Student: What is the target?

Tutor: It is an OmpR/PhoB-type domain-containing protein from Actinomycetota, possibly just one domain of it.

Student: Here is its sequence: MIVGEHKKMSSTTSGLSPQEHAVYSVLETHKGRVVSRYNLVREAQLTELSDRRCDALISAIRGHLGSDRIVTVRRRGWMLTD

And here is the starting antibody Fv: VH: QVQLQQSGPELVRPGASVKMSCKASGYTSTSQNMHWVKQRPGQALEWIGMIDSSAGLITLNQKFRGKATLNVDKSSNTAYMQLSSLTSEDSAVYYCARGVIALRYWGQGTTLTVSS VL: DIQMTQSPASLSASVGETVTITCRASENIEDNLTWYQQKQGKSPQLLVYNVKILDEGVPSRFSGSGSGTQFSLKINSLQPEDFGGYFCQHLWSSPVTFGGGTKLEVK

Predicted structure:
């Protein structure tokens, strides 16, 4: 599926799930700063989730935003860019 | 302690719009998801949608697209839901609720009666 | 949409009995199943989340089990305050959906 690289987030039901929404909100709060896996999960109130689920949530958010909007910083975490 | 205080009951005519509120206090988390849920007697609860007050991101149940509009006012820590083009099918108790893995905090409900 | 099918819709029991309520999801939701209690005229209250984790203050006579698509809420040794409504929910995907509810009544 091809979505524009800088697609504005939609408010429709095809949008983010509650867990994806929570992860996105943490990244948005810290836009431009790297958020560690530990802090991301803790701030999103998802501490009971596996690392695999966390990676899946990031991947789903990338599908909605375009691949450039979330940068993986190896061994550090993730960062939402403009 | 998180508490969610909803606006009072509404009695309105068909075709009108109504705006109800949900004010949060005692907040301690960065997650800001506010959910809205409809409950009619004898029917399953229906999820209307959610809004993130920090990022302003909205996700609506497709069933409520065009019916419900969600907003927040960050300065007053208050979420709003507007329901438009009201019919008798919109008569229900409406809840706001907060949570991510589970909806842990619920408002007391706003009763909407649409009467001709 | 993930359909949540809850049974029974109504259940009569006496204080001291043990009851079980079930919930089936139409798709695999892993452990993302939540149980609520709702007394007549009151807001829902969280009981169990992630299938089996009791919320703070919930008595240990409540227990949840299951995974994937099949889930149960068990109430051991019913107390008078346990009568009321119960429903399941997932927050796995959009839209969020609820089970149809179970009305637990005193026999």
């Amino acid at each position: 599926m091809i979505v524009g690289e800088h697609k504005k987030m939609s408010s429709t039901t095809s949008g983010l799930s509650p867990q994806e929404h929570a992860v996105y909100s943490v990244l948005e709060t810290h836009k431009g700063r790297v958020v560690s896996r530990y802090n991301l999960v803790r701030e999103a109130q998802l501490t009971e989730l596996s690392d695999r689920r966390c990676d899946a949530l990031i991947s789903a958010i990338r599908g909605h935003l375009g691949s450039d909007r979330i940068v993986t910083v190896r061994r550090r975490g993730w960062m939402l860019t403009d | 302690q998180v508490q969610l205080q909803q606006s009072g009951p509404e009695l309105v005519r068909p075709g009108a719009s109504v705006k109800m509120s949900c004010k949060a206090s005692g907040y301690t988390s960065t997650s800001q998801n506010m959910h809205w849920v409809k409950q009619r007697p004898g029917q399953a609860l229906e999820w209307i949608g959610m809004i993130d007050s920090s990022a302003g991101l909205i996700t609506l149940n497709q069933k409520f697209r065009g019916k419900a509009t969600l907003n927040v006012d960050k300065s007053s820590n208050t979420a709003y839901m507007q329901l438009s083009s009201l019919t008798s099918e919109d008569s229900a108790v409406y809840y706001c609720a907060r949570g991510v893995i589970a909806l842990r905090y619920w408002g007391q409900g706003t009763t909407l009666t649409v009467s001709s | 949409d993930i359909q949540m099918t809850q049974s029974p819709a109504s259940l009569s029991a006496s204080v001291g009995e043990t009851v079980t309520i079930t919930c089936r999801a139409s798709e695999n939701i892993e452990d993302n199943l939540t149980w609520y209690q709702q007394k007549q005229g009151k807001s829902p209250q969280l009981l169990v989340y992630n299938v089996k984790i009791l919320d703070e203050g919930v008595p240990s006579r409540f227990s949840g089990s299951g995974s994937g698509t099949q889930f149960s809420l068990k109430i051991n040794s019913l107390q008078p305050e346990d009568f009321g409504g119960y429903f399941c929910q997932h927050l796995w995907s959009s839209p969020v959906t609820f089970g149809g509810g179970t009305k637990l009544e005193v026999k």

Where is the site?

Tutor: It covers a helix from Pro18 to Thr29, the loop before it, a stretch around Gln45, and Arg53. Target residues have no prefix, while H: and L: mark the antibody's heavy and light chains, each numbered sequentially. All structures and outcomes here are model predictions, untested by experiment.

Student: With the starting design as our template, what do H:Thr30Ile in CDR-H1 and H:Ser54Ala in CDR-H2 do?

Tutor: Predicted affinity is essentially unchanged. H:Thr30 hydrogen-bonds to the Glu43 backbone and H:Ser54 grazes Ser25, whereas neither replacement keeps a lasting contact. Both hydroxyls seem dispensable here.

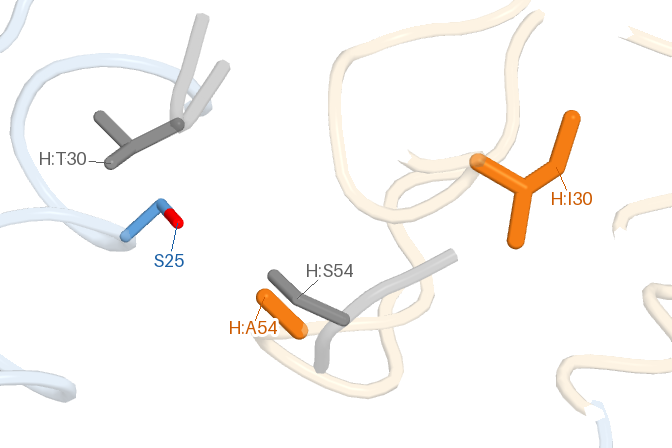
H:Thr30Ile and H:Ser54Ala near Ser25, with the old binder overlaid on the new pose; old side chains are gray, new ones orange and target residues blue. In every panel, a dashed line is a polar contact in that particular model; a bond that most other predictions lack is treated as absent in the text.

Student: What about H:Asp52Asn with H:Ile58Thr, both in CDR-H2?

Tutor: The prediction stays about level. The amide keeps the hydrogen bond to Ser25, so that bond needs no charge, and H:58 trades Ser11 for Thr12. H:Asn33 gains a bond to His21, but H:Thr59 loses its bond to the Leu16 backbone.

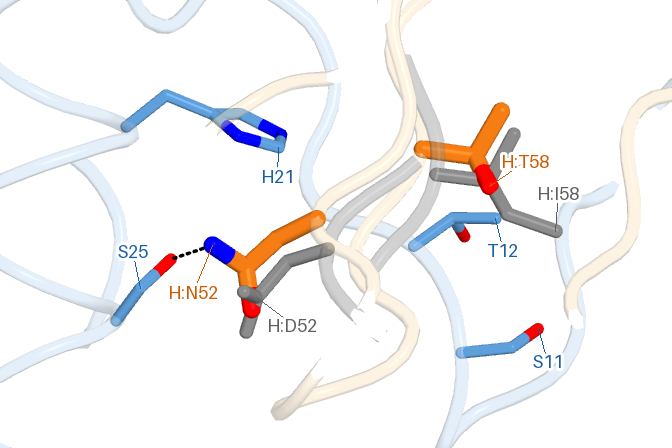
H:Asp52Asn and H:Ile58Thr with Ser11, Thr12, His21 and Ser25.

Student: And H:Ile101Val in CDR-H3?

Tutor: The modelled interaction is about as strong as before. Isoleucine rests against Leu46, while the shorter valine only brushes it and Gln45. A new contact between L:Ile53 and Glu48 may compensate.

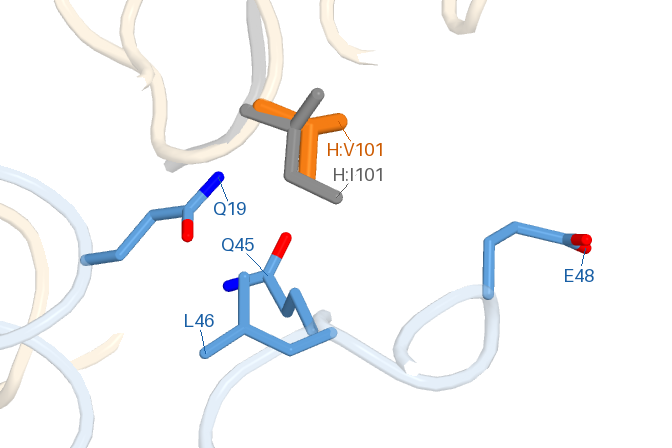
H:Ile101Val with Gln19, Gln45, Leu46 and Glu48.

Student: How about H:Ser31Thr with H:Leu57Tyr?

Tutor: Predicted affinity hardly moves. Threonine turns a glancing contact with Gln45 into a hydrogen bond, and tyrosine lies against His21 and Tyr24 just as leucine does. Meanwhile CDR-H3 gives up contacts with Ala22 and Leu46 and reaches Leu49, so gains and losses may cancel.

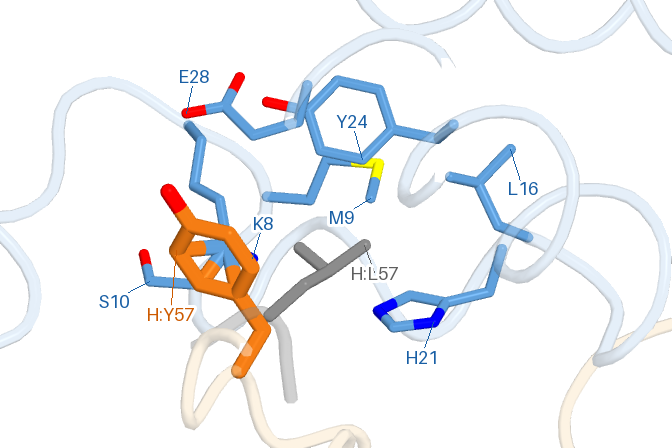
H:Leu57Tyr with nearby target residues, including His21 and Tyr24.

Student: What does H:Asp52Ser do?

Tutor: Predicted affinity rises, and this variant becomes the template. Serine still bonds to Ser25, while H:Asn33 now meets His21 and H:Val100 meets Gln19, although the contacts from H:Ala55 to Tyr24 and H:Thr59 to Leu16 go. Since neutral asparagine brought no gain in its paired variant, smaller size may matter more than losing the charge.

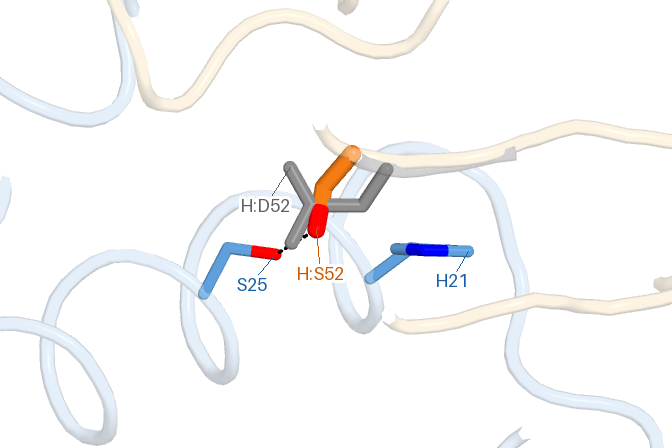
H:Asp52Ser with His21 and Ser25.

Student: And H:Ser52Phe at the same position?

Tutor: The modelled interaction gets weaker. The ring lies against His21 and Ser25 but cannot supply the hydrogen bond, and H:Asn33 loses its hold on His21 and the Pro18 backbone. New bonds to the loop at Ser14 and Leu16 apparently cannot make up for that.

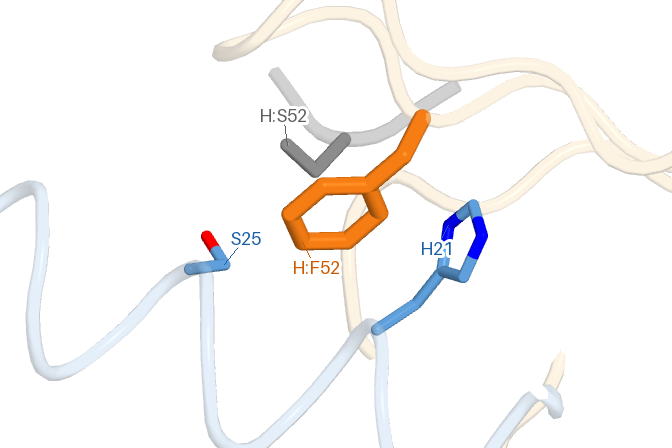
H:Ser52Phe with His21 and Ser25.

Student: What happens with H:Val100Trp plus L:Ser94Ile in CDR-L3?

Tutor: This variant is far less likely to bind, by the model. In the template, H:Val100 nestles among Gln19, Ala22 and Leu46, and L:Ser94 touches Gly15. The variant has no reliable placement, so crowding by tryptophan is only a guess, and either mutation could be responsible.

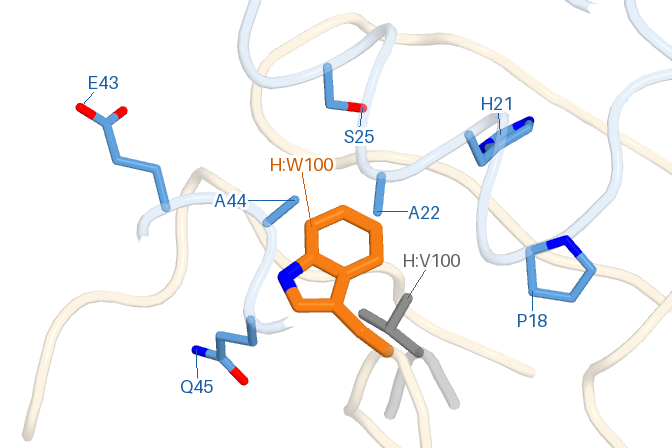
H:Val100Trp with target residues including Pro18, Ala22 and Gln45.

Student: What about H:Asn33Phe in CDR-H1?

Tutor: It comes out ahead in the prediction and becomes the template. Asparagine bonds to the Pro18 backbone and touches His21. Phenylalanine gives up that bond but spreads across His21, Ala22, Ser25 and Gln45. Burying this broader surface probably outweighs the lost polar contact.

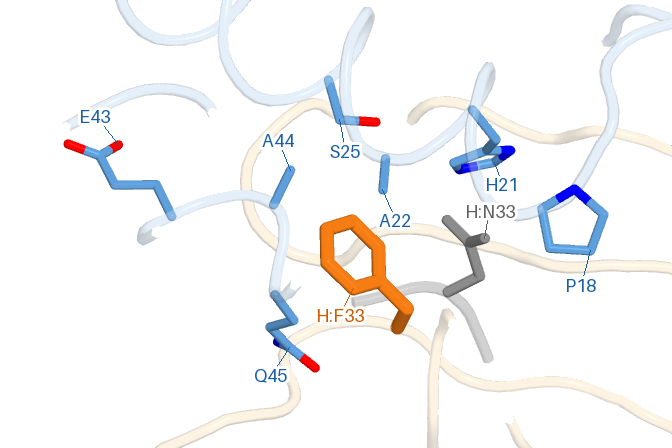
H:Asn33Phe with target residues including His21, Ala22, Ser25 and Gln45.

Student: And H:Val100Phe?

Tutor: Predicted affinity falls sharply. Valine sits against Gln19, Ala22 and Gln45, but with phenylalanine the model cannot settle on a binding geometry. This mutation stands alone, suggesting that the space is too tight for a ring.

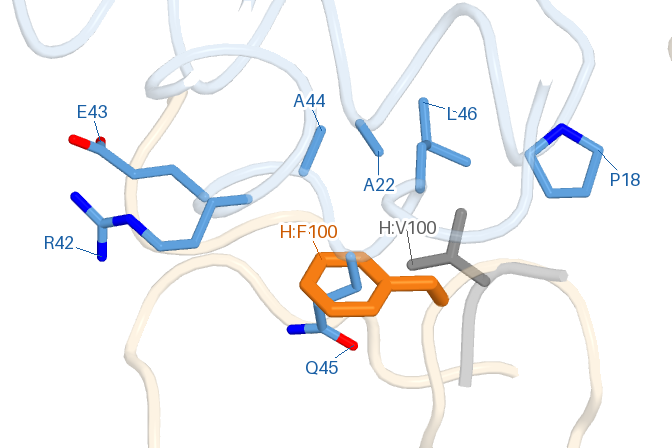
H:Val100Phe overlaid on the template's pose, near Pro18, Ala22, Gln45 and Leu46.

Student: How does H:His35Tyr with L:Asn32Trp fare?

Tutor: The modelled interaction gets much weaker. Tyrosine keeps histidine's contact with Pro18, while tryptophan replaces a hydrogen bond to Gln19 with packing against Gln19, Leu46, Glu48 and Leu49. The antibody moves, breaking the bonds from H:Ser52 to Ser25 and H:Ser54 to Thr29. Either larger ring might pry it out of place.

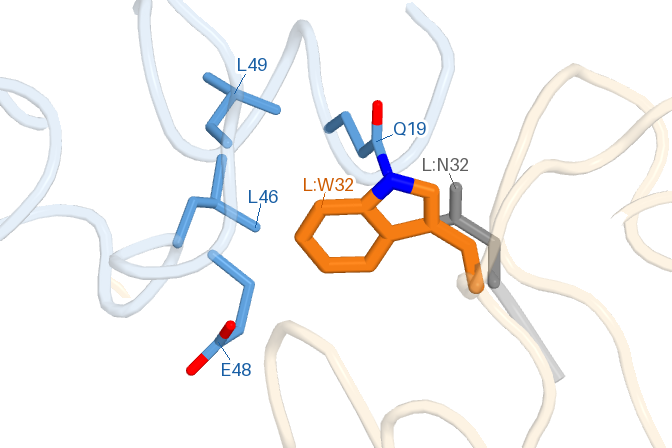
L:Asn32Trp with Gln19, Leu46, Glu48 and Leu49, with the old binder overlaid on the new pose.

Student: What about L:Trp92Phe in CDR-L3?

Tutor: Predicted affinity holds roughly steady. Tryptophan leans on Arg53, whereas phenylalanine merely skims Ser17. An aromatic ring can pair well with arginine, but this pairing seems to contribute little.

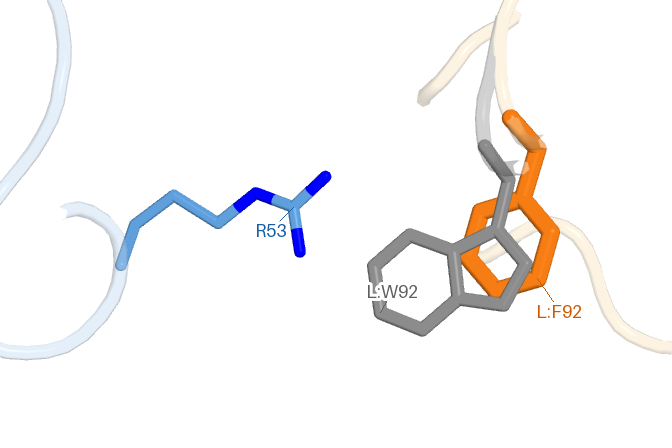
L:Trp92Phe with Arg53.

Student: And H:Ile101Val together with L:Leu91Ala?

Tutor: Predicted affinity increases, making this the template. H:101 moves from Leu46 and Leu49 to Gln19, and alanine retains leucine's contact with Pro18. L:Asn32 loses its bond to Gln19, but H:Val100 reaches Pro18, H:Phe33 reaches Ala44, and H:Ser31 bonds to the Glu43 backbone. Trimming may allow closer seating. H:Ile101Val alone was neutral on an earlier template, but neither mutation is isolated on this one.

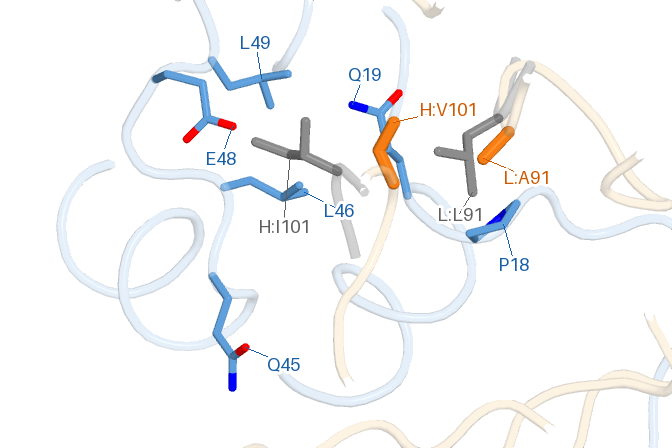
H:Ile101Val and L:Leu91Ala with target residues including Pro18, Gln19 and Leu46.

Student: What do H:Phe33Ser and H:Leu57Ile do?

Tutor: The pair comes out behind in the prediction. Serine bonds to His21 and Ser25 in place of the ring's broad packing. Isoleucine adds Leu16 and His64 to its neighbours but drops leucine's backbone bond to His21. The antibody repositions, and H:Ser31 and H:Ser52 lose their bonds. Removing the ring is a plausible cause, though H:57 may contribute.

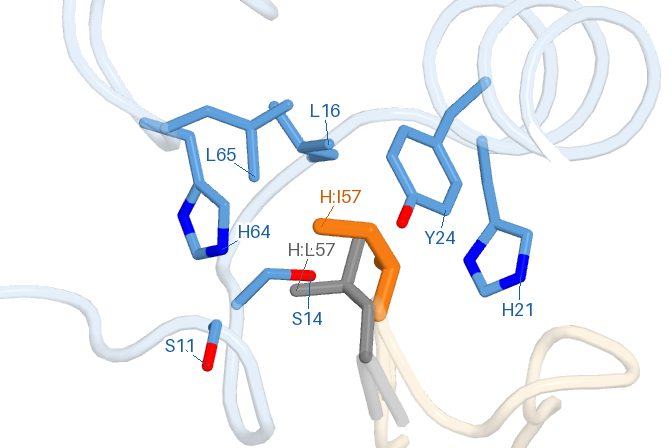
H:Leu57Ile with Leu16, His21, Tyr24 and His64, with the old binder overlaid on the new pose.

Student: How about H:Val100Phe with L:Ile53Lys in CDR-L2?

Tutor: Predicted affinity decreases greatly. Lysine forms a salt bridge with Glu48 and a hydrogen bond to Thr47, where isoleucine had no persistent partner. Phenylalanine keeps Ala22 but leaves Pro18, Gln19 and Leu46 for Ala44 and Gln45. The binder is displaced, and H:Ser31 loses its bonds. Whatever the salt bridge offers, it does not rescue this variant.

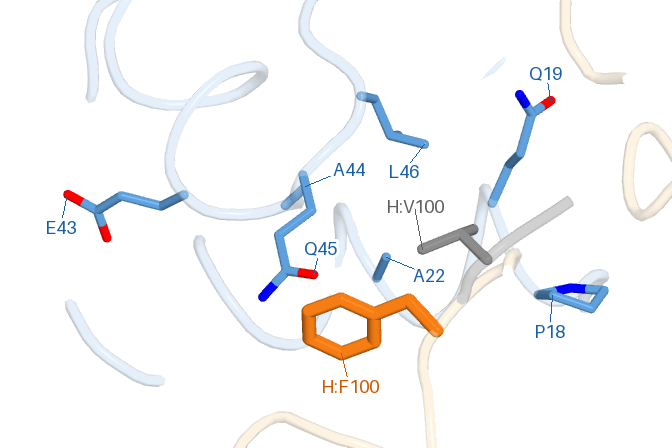
H:Val100Phe with target residues including Pro18, Ala22, Ala44 and Gln45.

Student: And H:Val100Phe alone on this template?

Tutor: It is much less likely to bind, by the model. Valine's fit among Pro18, Gln19, Ala22 and Leu46 gives way to no dependable arrangement. The ring is therefore damaging even without the lysine, probably through its bulk.

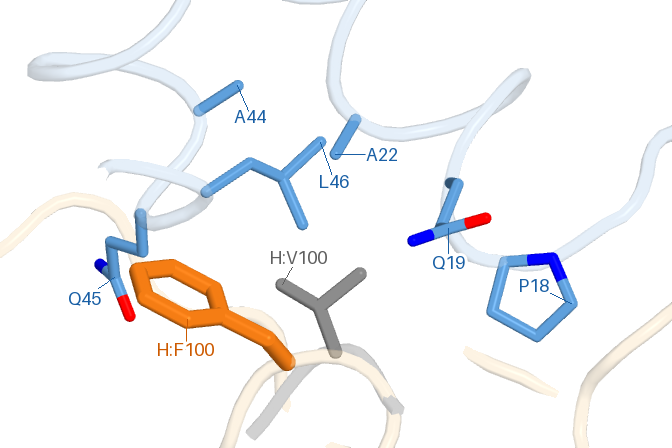
H:Val100Phe overlaid on the template's pose, near Pro18, Gln19, Ala22 and Leu46.

Student: Which design is best overall?

Tutor: The one carrying H:Asn33Phe, H:Asp52Ser, H:Ile101Val and L:Leu91Ala. Its predicted affinity is far above the start's, and its interface is confidently modelled.

Its sequence is: VH: QVQLQQSGPELVRPGASVKMSCKASGYTSTSQFMHWVKQRPGQALEWIGMISSSAGLITLNQKFRGKATLNVDKSSNTAYMQLSSLTSEDSAVYYCARGVVALRYWGQGTTLTVSS VL: DIQMTQSPASLSASVGETVTITCRASENIEDNLTWYQQKQGKSPQLLVYNVKILDEGVPSRFSGSGSGTQFSLKINSLQPEDFGGYFCQHAWSSPVTFGGGTKLEVK

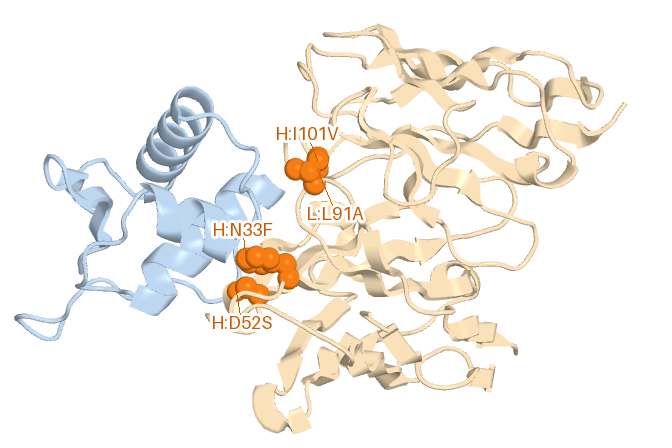
The final complex, with the target pale blue, the binder pale orange and side chains that differ from the start as orange spheres.

Student: So what does this target want from a binder?

Tutor: The predictions favor a close fit along the helix from Pro18 to Thr29. That means an aromatic ring at H:33 spanning His21, Ala22, Ser25 and Gln45, a small hydrogen-bonding side chain at H:52 facing Ser25, and compact valine at H:100. They also favor small hydrophobic residues at H:101 and L:91 together, beside Gln19 and Pro18.

Around this core, H:Leu57 covers His21 and Tyr24, and H:Ser31 bonds to Glu43 and Gln45. The backbone at H:58 and H:60 pairs with the target's loop around Thr13, and L:Glu30 and L:Asp31 form salt bridges with Arg53, though no variant isolates the value of these contacts.

The predictions argue against rings at H:100 or H:52, and against enlarging H:35 and L:32 together. Added contacts appear to be worth little when they unseat the antibody from that helix.